How does a small protein hold on to a surface that offers grease and charge side by side? That is the problem here. The target is a glutathione S-transferase-related transmembrane protein from bacteria, and the sequence shown may be only one of its domains. The binder is a nanobody, which reaches out with three variable loops, CDR1 to CDR3, set on a framework. Everything that follows, structures and outcomes alike, is computed from a model's own rating of the interface; nothing is measured.

Target: MTSTATTSATHELSLSRTLAAPRHAVFRAWTDPTLLKQWFAPRPWSVSEAKLDVRPGGSNFIVMRSPDGQDYPNRGVYLEVVENERLVITDAYSEAWVPSEKPFITIILTFEEEVGDPGKTRYTARVRHWTAEDRETHEGMGFHEGWGRCTDQLEELAARL

Starting nanobody: QVQLQESGGGLVQAGGSLRLSCAASGRTSSINIMGWFRQAPGKEREFVTAISPMGGVLNYADSVKGRFTISRDNAKNTAYLQMNSLKPEDTAVYYCAGDEGYRVYREEDYDYWGQGTQVTVSS

Residues are numbered sequentially along each chain. On the target, W45, M64, F104 and M141 offer greasy or aromatic surface, while K102 is positive and D134 negative. In the starting pose, the binder's CDR2 meets the first kind of surface through P53, M54 and L58. Its CDR3 meets both: Y102 lies against F104 and M141, R103 forms a salt bridge with D134, and D99 and D111 each form one with K102. Which of these matter? We change them and see, always comparing a mutant with the parent, the best design so far.

## V104Q + Y105S

Two neighbours in CDR3 change together. Does the V104Q + Y105S mutant retain less affinity for the target than the parent? No, it is predicted to hold about the same, and the parent stays. V104 has no steady contact to lose, and Q104 gains a hydrogen bond to the target's T137. Y105 rests against E133; S105 replaces that with a hydrogen bond to the same residue. Perhaps the small gains and losses cancel, but the pair cannot tell us which mutation does what.

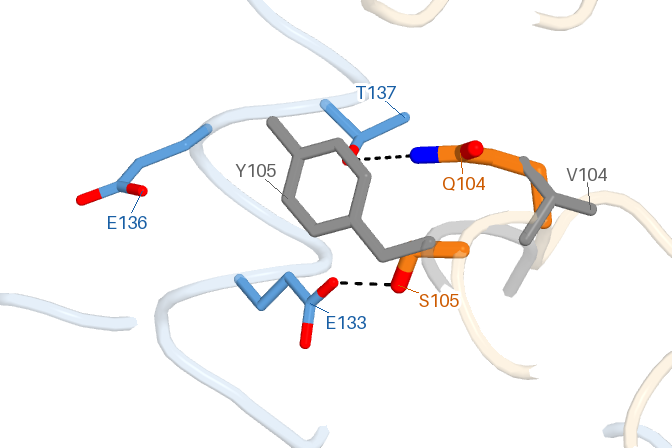
V104Q and Y105S beside target residues E133, E136 and T137, with the old side chains gray, the new ones orange and the target's residues blue. Each close-up shows one of several predicted models, with close polar atoms joined by dashes; the text counts only contacts that most of the models share.

## N32G + Y102Q

Now one mutation in CDR1 and one in CDR3. Does N32G + Y102Q weaken binding? Yes, by a large margin in the prediction, so the parent is kept. N32 only grazes the target's Y72, whereas Y102 lies against F104 and M141. In the mutant, neither new residue is placed reliably. A likely reason is that glutamine, polar and not aromatic, is a poor partner for F104, but N32G changes too, so the blame is not yet assigned.

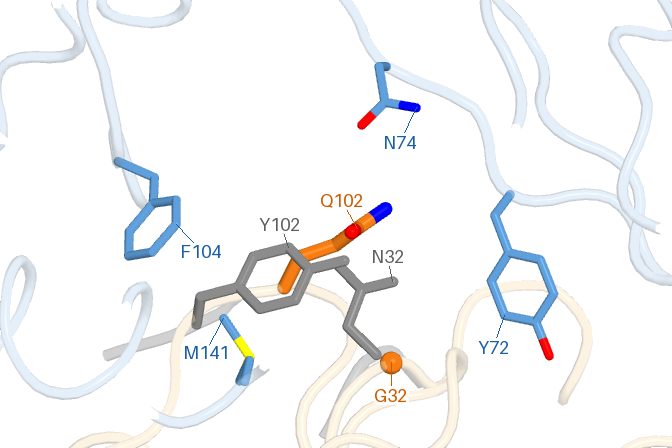
N32G and Y102Q, laid onto the earlier design's pose, near target residues Y72, N74, F104 and M141.

## Y102I

What if Y102 changes alone, and to something greasy? Could you say whether Y102I is a favourable change for binding the target? It is unfavourable, and the predicted loss is again large; the parent stands. Isoleucine is hydrophobic, yet the model finds no dependable placement for it against F104 and M141. So grease alone does not seem to be enough. What tyrosine has and isoleucine lacks is an aromatic ring, which probably suits F104.

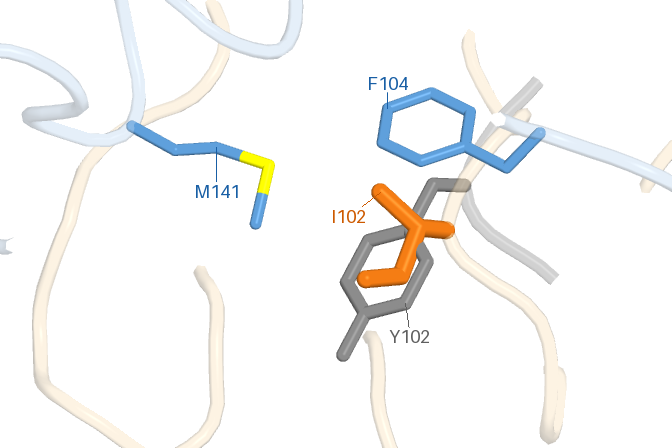
Y102I near target residues F104 and M141.

## L58T

At the end of CDR2, a greasy leucine gives way to a smaller, more polar threonine. Up, down or flat: how does L58T affect binding? Up, the model predicts, and plainly so; L58T becomes the parent. L58 rests against the target's T137, while T58 rests against M141, and V104 in CDR3 now settles against T137. Threonine carries both a methyl and a hydroxyl group, which may suit a spot bordered by a threonine and a methionine.

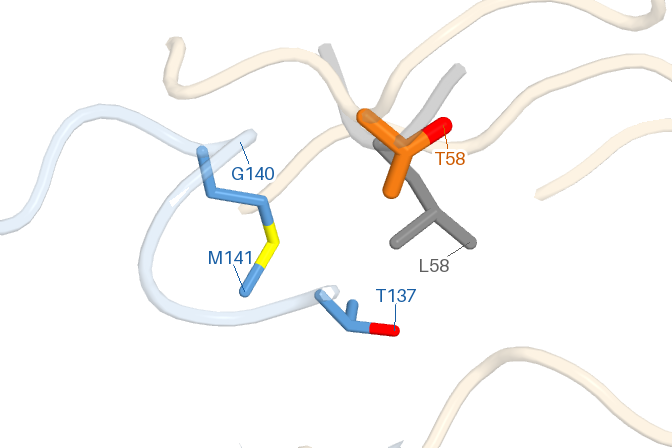
L58T near target residues T137, G140 and M141.

## V104Q

We have met this mutation in company; now it comes alone, in a parent where V104 touches T137. Does the V104Q mutant retain less affinity than the parent? Yes, it is expected to retain less, a plain step down, and it is not carried forward. Q104 still lies against T137, and R103 even picks up F104, but M54 in CDR2 loses its contact with M64. Valine's nonpolar side chain probably suits this position better than glutamine's polar one.

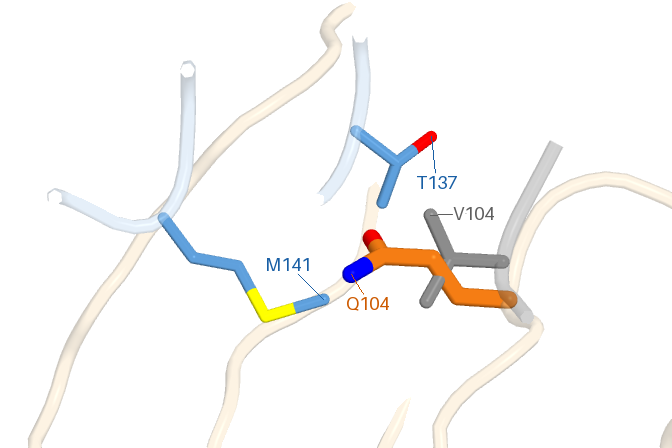
V104Q near target residues T137 and M141.

## S52D + D99S

One aspartate arrives in CDR2 while another leaves CDR3. Does S52D + D99S weaken binding? No, it is predicted to strengthen it plainly, and both mutations enter the parent. S52 only grazes the target's M141; D52 rests against it. D99 gives up its salt bridge with K102, and S99 merely brushes that lysine. Losing the bridge looks affordable, perhaps because D111 also supplies a negative charge to K102. Which mutation brings the gain, the pair cannot say.

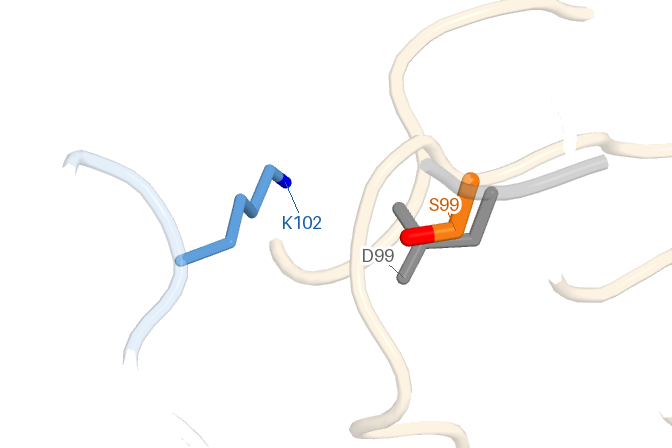
D99S near target residue K102.

## M54Y + G56V

Two larger side chains go into CDR2. Is M54Y + G56V a favourable change for binding the target? No, unfavourable, with a large predicted loss, and the parent is unchanged. Yet look at the contacts: Y54 touches the same P42, W45 and M64 that M54 does, V56 adds contact with M141, and R103 gains a hydrogen bond to the backbone of P103. More contact, worse prediction. Added bulk may strain the fit, but the contacts themselves don't show it.

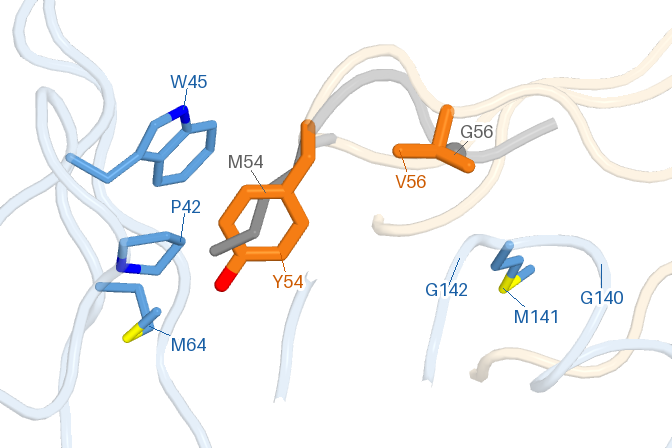
M54Y and G56V near target residues P42, W45, M64, G140, M141 and G142.

## G56S + D111Q

Here a small CDR2 residue grows slightly, and a CDR3 aspartate loses its charge. Up, down or flat? Down, and far down by the model's estimate, so the parent remains. G56 has only a slight touch on M141, but D111 holds a salt bridge with the target's K102. Neither replacement is placed with confidence. Glutamine is neutral and cannot form that salt bridge, a likely part of the loss, though G56S may share in it.

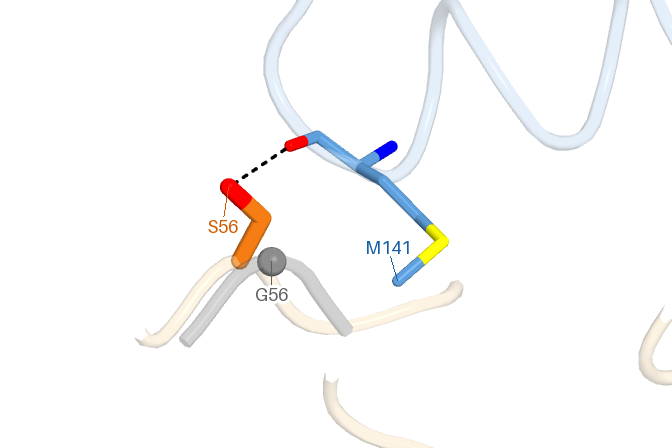
G56S near target residue M141.

## T58N + D109Q

Does the T58N + D109Q mutant, altered in CDR2 and CDR3, hold less affinity than the parent? Yes, it is predicted to hold plainly less, and it is set aside. T58 touches both T137 and M141; N58 keeps only T137. At 109 the backbone hydrogen bond to K102 survives the change of side chain, and R103 gains contacts with P103 and F104. Asparagine lacks threonine's methyl group, which may explain the lost contact with M141, but D109Q could contribute too.

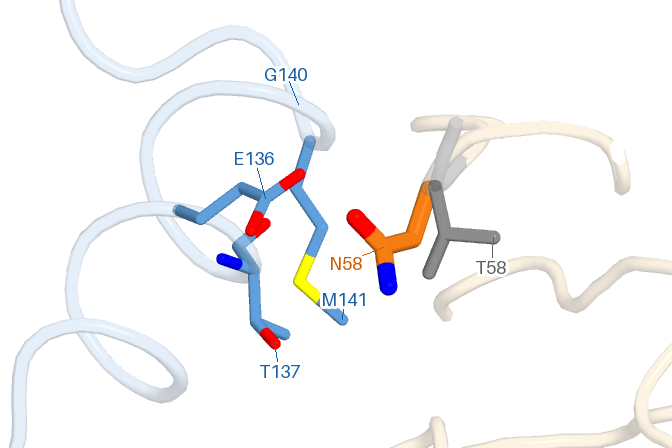
T58N near target residues E136, T137, G140 and M141.

## D52Y + P53F

Suppose CDR2 receives two aromatic rings side by side. Does D52Y + P53F weaken binding? Yes, severely, according to the prediction, and the parent holds. D52 rests against M141, and P53 sits between W45 and Y72, a pair of aromatic target residues that might seem to invite a phenylalanine. Yet neither new ring is placed reliably. Both are much larger than what they replace, so crowding is a fair guess, not a demonstrated cause.

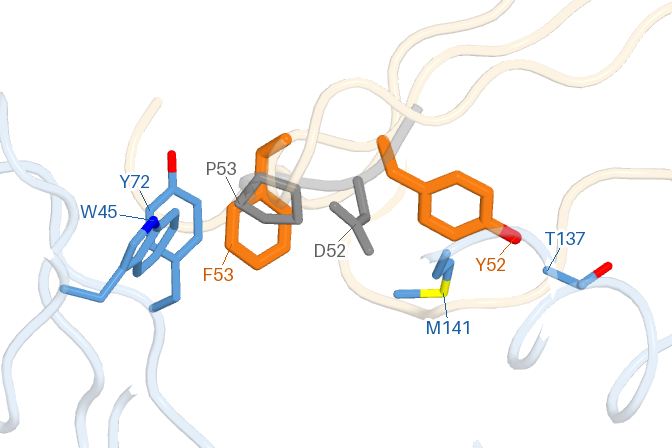
D52Y and P53F near target residues W45, Y72, T137 and M141.

## G56S + Y102S

Serine goes into CDR2 and CDR3 at once. Is G56S + Y102S a favourable change? It is unfavourable, with a large modelled loss, and the parent stays. G56 has little contact to lose, but Y102 lies against F104, and the serine there finds no trustworthy position. Serine, like glutamine and isoleucine before it, has no aromatic ring to offer F104. G56S now has two poor results, each alongside a change at a contact residue, so its own effect stays unclear.

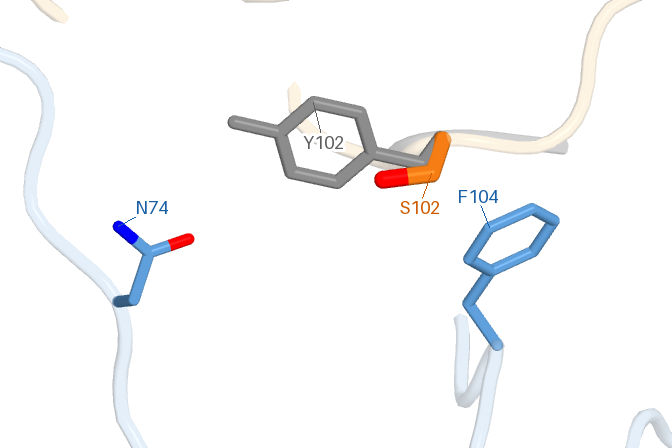
Y102S near target residues N74 and F104.

## V104K

Back to V104, this time with a long, positively charged side chain. Up, down or flat? Down, and the predicted drop is large; V104 remains in the parent. On paper the contacts improve: K104 reaches M141 as well as T137, and Y102 gains a hydrogen bond to N74. Why the fall, then? Probably because a charge sits poorly where a nonpolar side chain does well, which agrees with the smaller loss from neutral but polar glutamine.

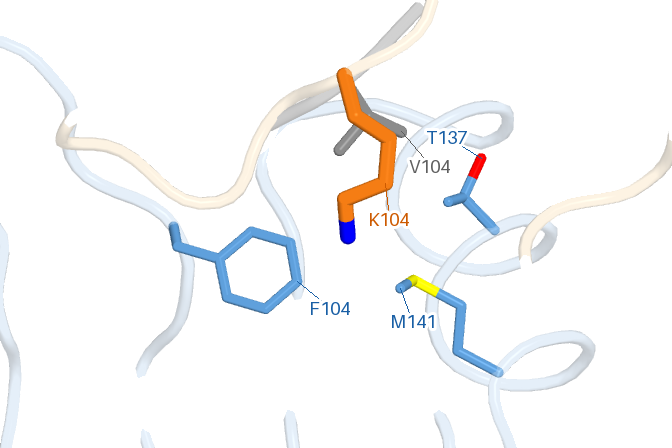
V104K near target residues F104, T137 and M141.

## R103Y

Next door, does exchanging the arginine for a tyrosine leave a mutant with less affinity than its parent? Yes, far less by prediction, and R103 is retained. R103 makes a salt bridge with the target's D134. Y103 has an aromatic ring but no positive charge, and the model cannot settle where it goes. The missing charge opposite D134 is the likely reason.

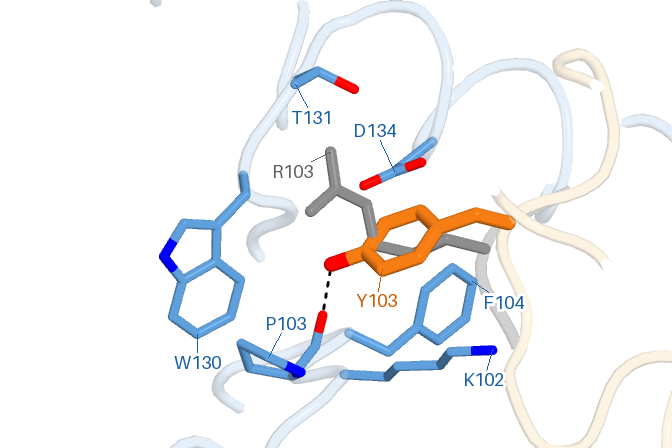
R103Y near target residues K102, P103, F104, W130, T131 and D134.

## D52S + T58L

What happens if both CDR2 positions return to their starting residues? Does D52S + T58L weaken binding? Yes, greatly in the model's view, and the parent keeps D52 and T58. The contacts hardly explain it: S52 still rests against M141, L58 still touches T137 and M141, and R103 even gains a hydrogen bond to the backbone of P103. The L58T result suggests that T58L does part of the harm, but the shares are not separated.

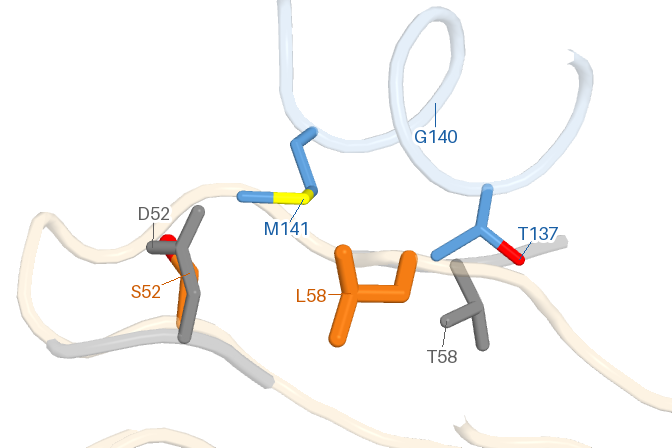
D52S and T58L near target residues T137, G140 and M141.

## G101V + D109P

Two changes now bear on the shape of CDR3. Is G101V + D109P a favourable change for binding? Unfavourable, and heavily so by prediction; the parent is kept. G101 has only slight contact with K102, while D109 gives K102 a backbone hydrogen bond. Neither new residue is placed confidently. Proline is rigid and its backbone has less capacity to hydrogen-bond, so losing that bond is plausible, but G101V changes the same loop and may matter as much.

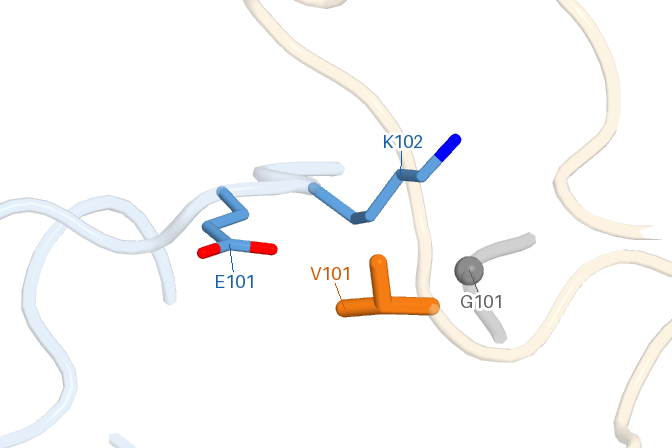
G101V, laid onto the earlier design's pose, near target residues E101 and K102.

## R103V

Would a small greasy residue serve better than tyrosine at 103? Up, down or flat: how does R103V affect binding? Down, with another large predicted loss, and the arginine stays. V103 still touches D134, but a neutral side chain cannot form the salt bridge. Tyrosine and valine differ in size and shape, yet both lack the positive charge, so charge is the simplest common explanation.

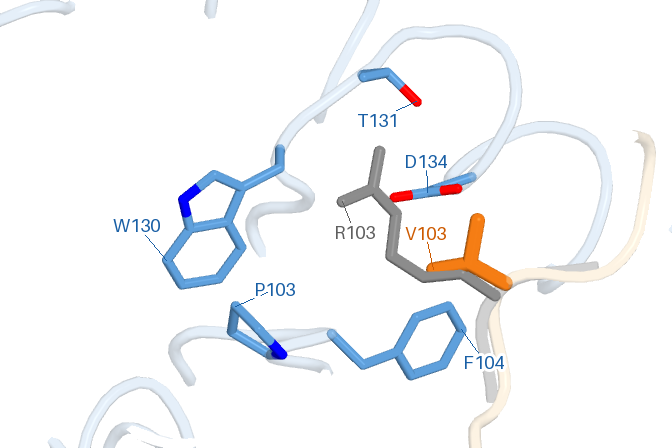
R103V near target residues P103, F104, W130, T131 and D134.

## G56A + Y105G

Finally for CDR2 a modest methyl group, while CDR3 gives up a whole ring. Does the G56A + Y105G mutant retain less affinity than the parent? No, it is predicted to hold plainly more, and it becomes the parent. A56 rests against M141, which G56 only grazes. Y105 touches E133 and D134; G105 has no steady contact, yet R103 now reaches F104 as well as D134. Alanine's small nonpolar methyl may suit M141, though the gain cannot be assigned to either mutation alone.

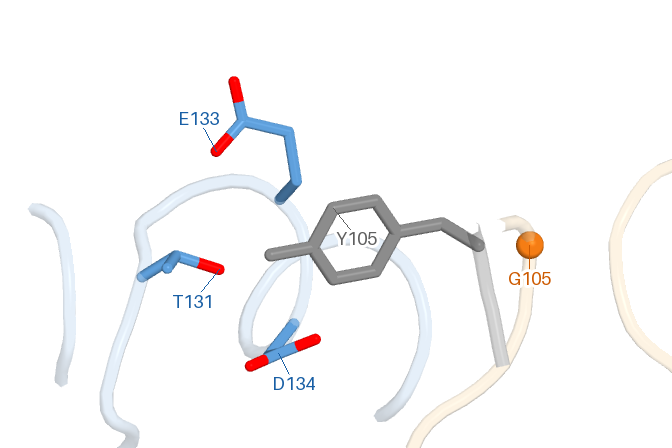
Y105G near target residues T131, E133 and D134.

The best design of all is therefore this last parent, carrying S52D, G56A, L58T, D99S and Y105G. It is predicted to bind far better than the starting nanobody.

Final nanobody: QVQLQESGGGLVQAGGSLRLSCAASGRTSSINIMGWFRQAPGKEREFVTAIDPMGAVTNYADSVKGRFTISRDNAKNTAYLQMNSLKPEDTAVYYCAGSEGYRVGREEDYDYWGQGTQVTVSS

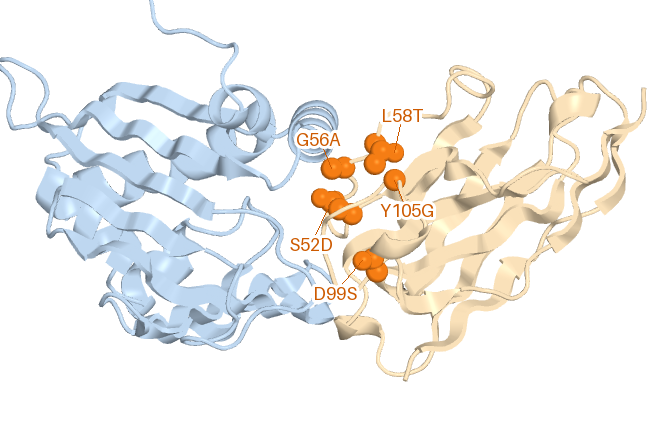
The whole final complex, with the target in pale blue, the binder in pale orange and the side chains that differ from the start as orange spheres.

So what does this target want from a binder? The predictions favor a CDR3 that keeps an aromatic residue at 102 for F104, a positive one at 103 for D134, and a compact nonpolar one at 104 beside T137. Single mutations support all three. They also favor a negative charge at 111 for K102 and an undisturbed backbone at 109, though those positions are tested only in pairs. The tyrosine at 105 looks dispensable.

In CDR2, threonine at 58 is favored over leucine by a direct comparison. Aspartate at 52 and alanine at 56 belong to the best design, but each arrives with a partner, so their own worth is less certain. P53 and M54 sit well against the aromatic and greasy patch around W45, and the pairs that enlarge them fare badly.

What should be avoided? A lost charge opposite D134, a lost ring opposite F104, a charge at 104, and probably extra bulk in CDR2. And a caution: several mutants gain contacts and still fall, so counting contacts is no substitute for asking whether each one suits its neighbour.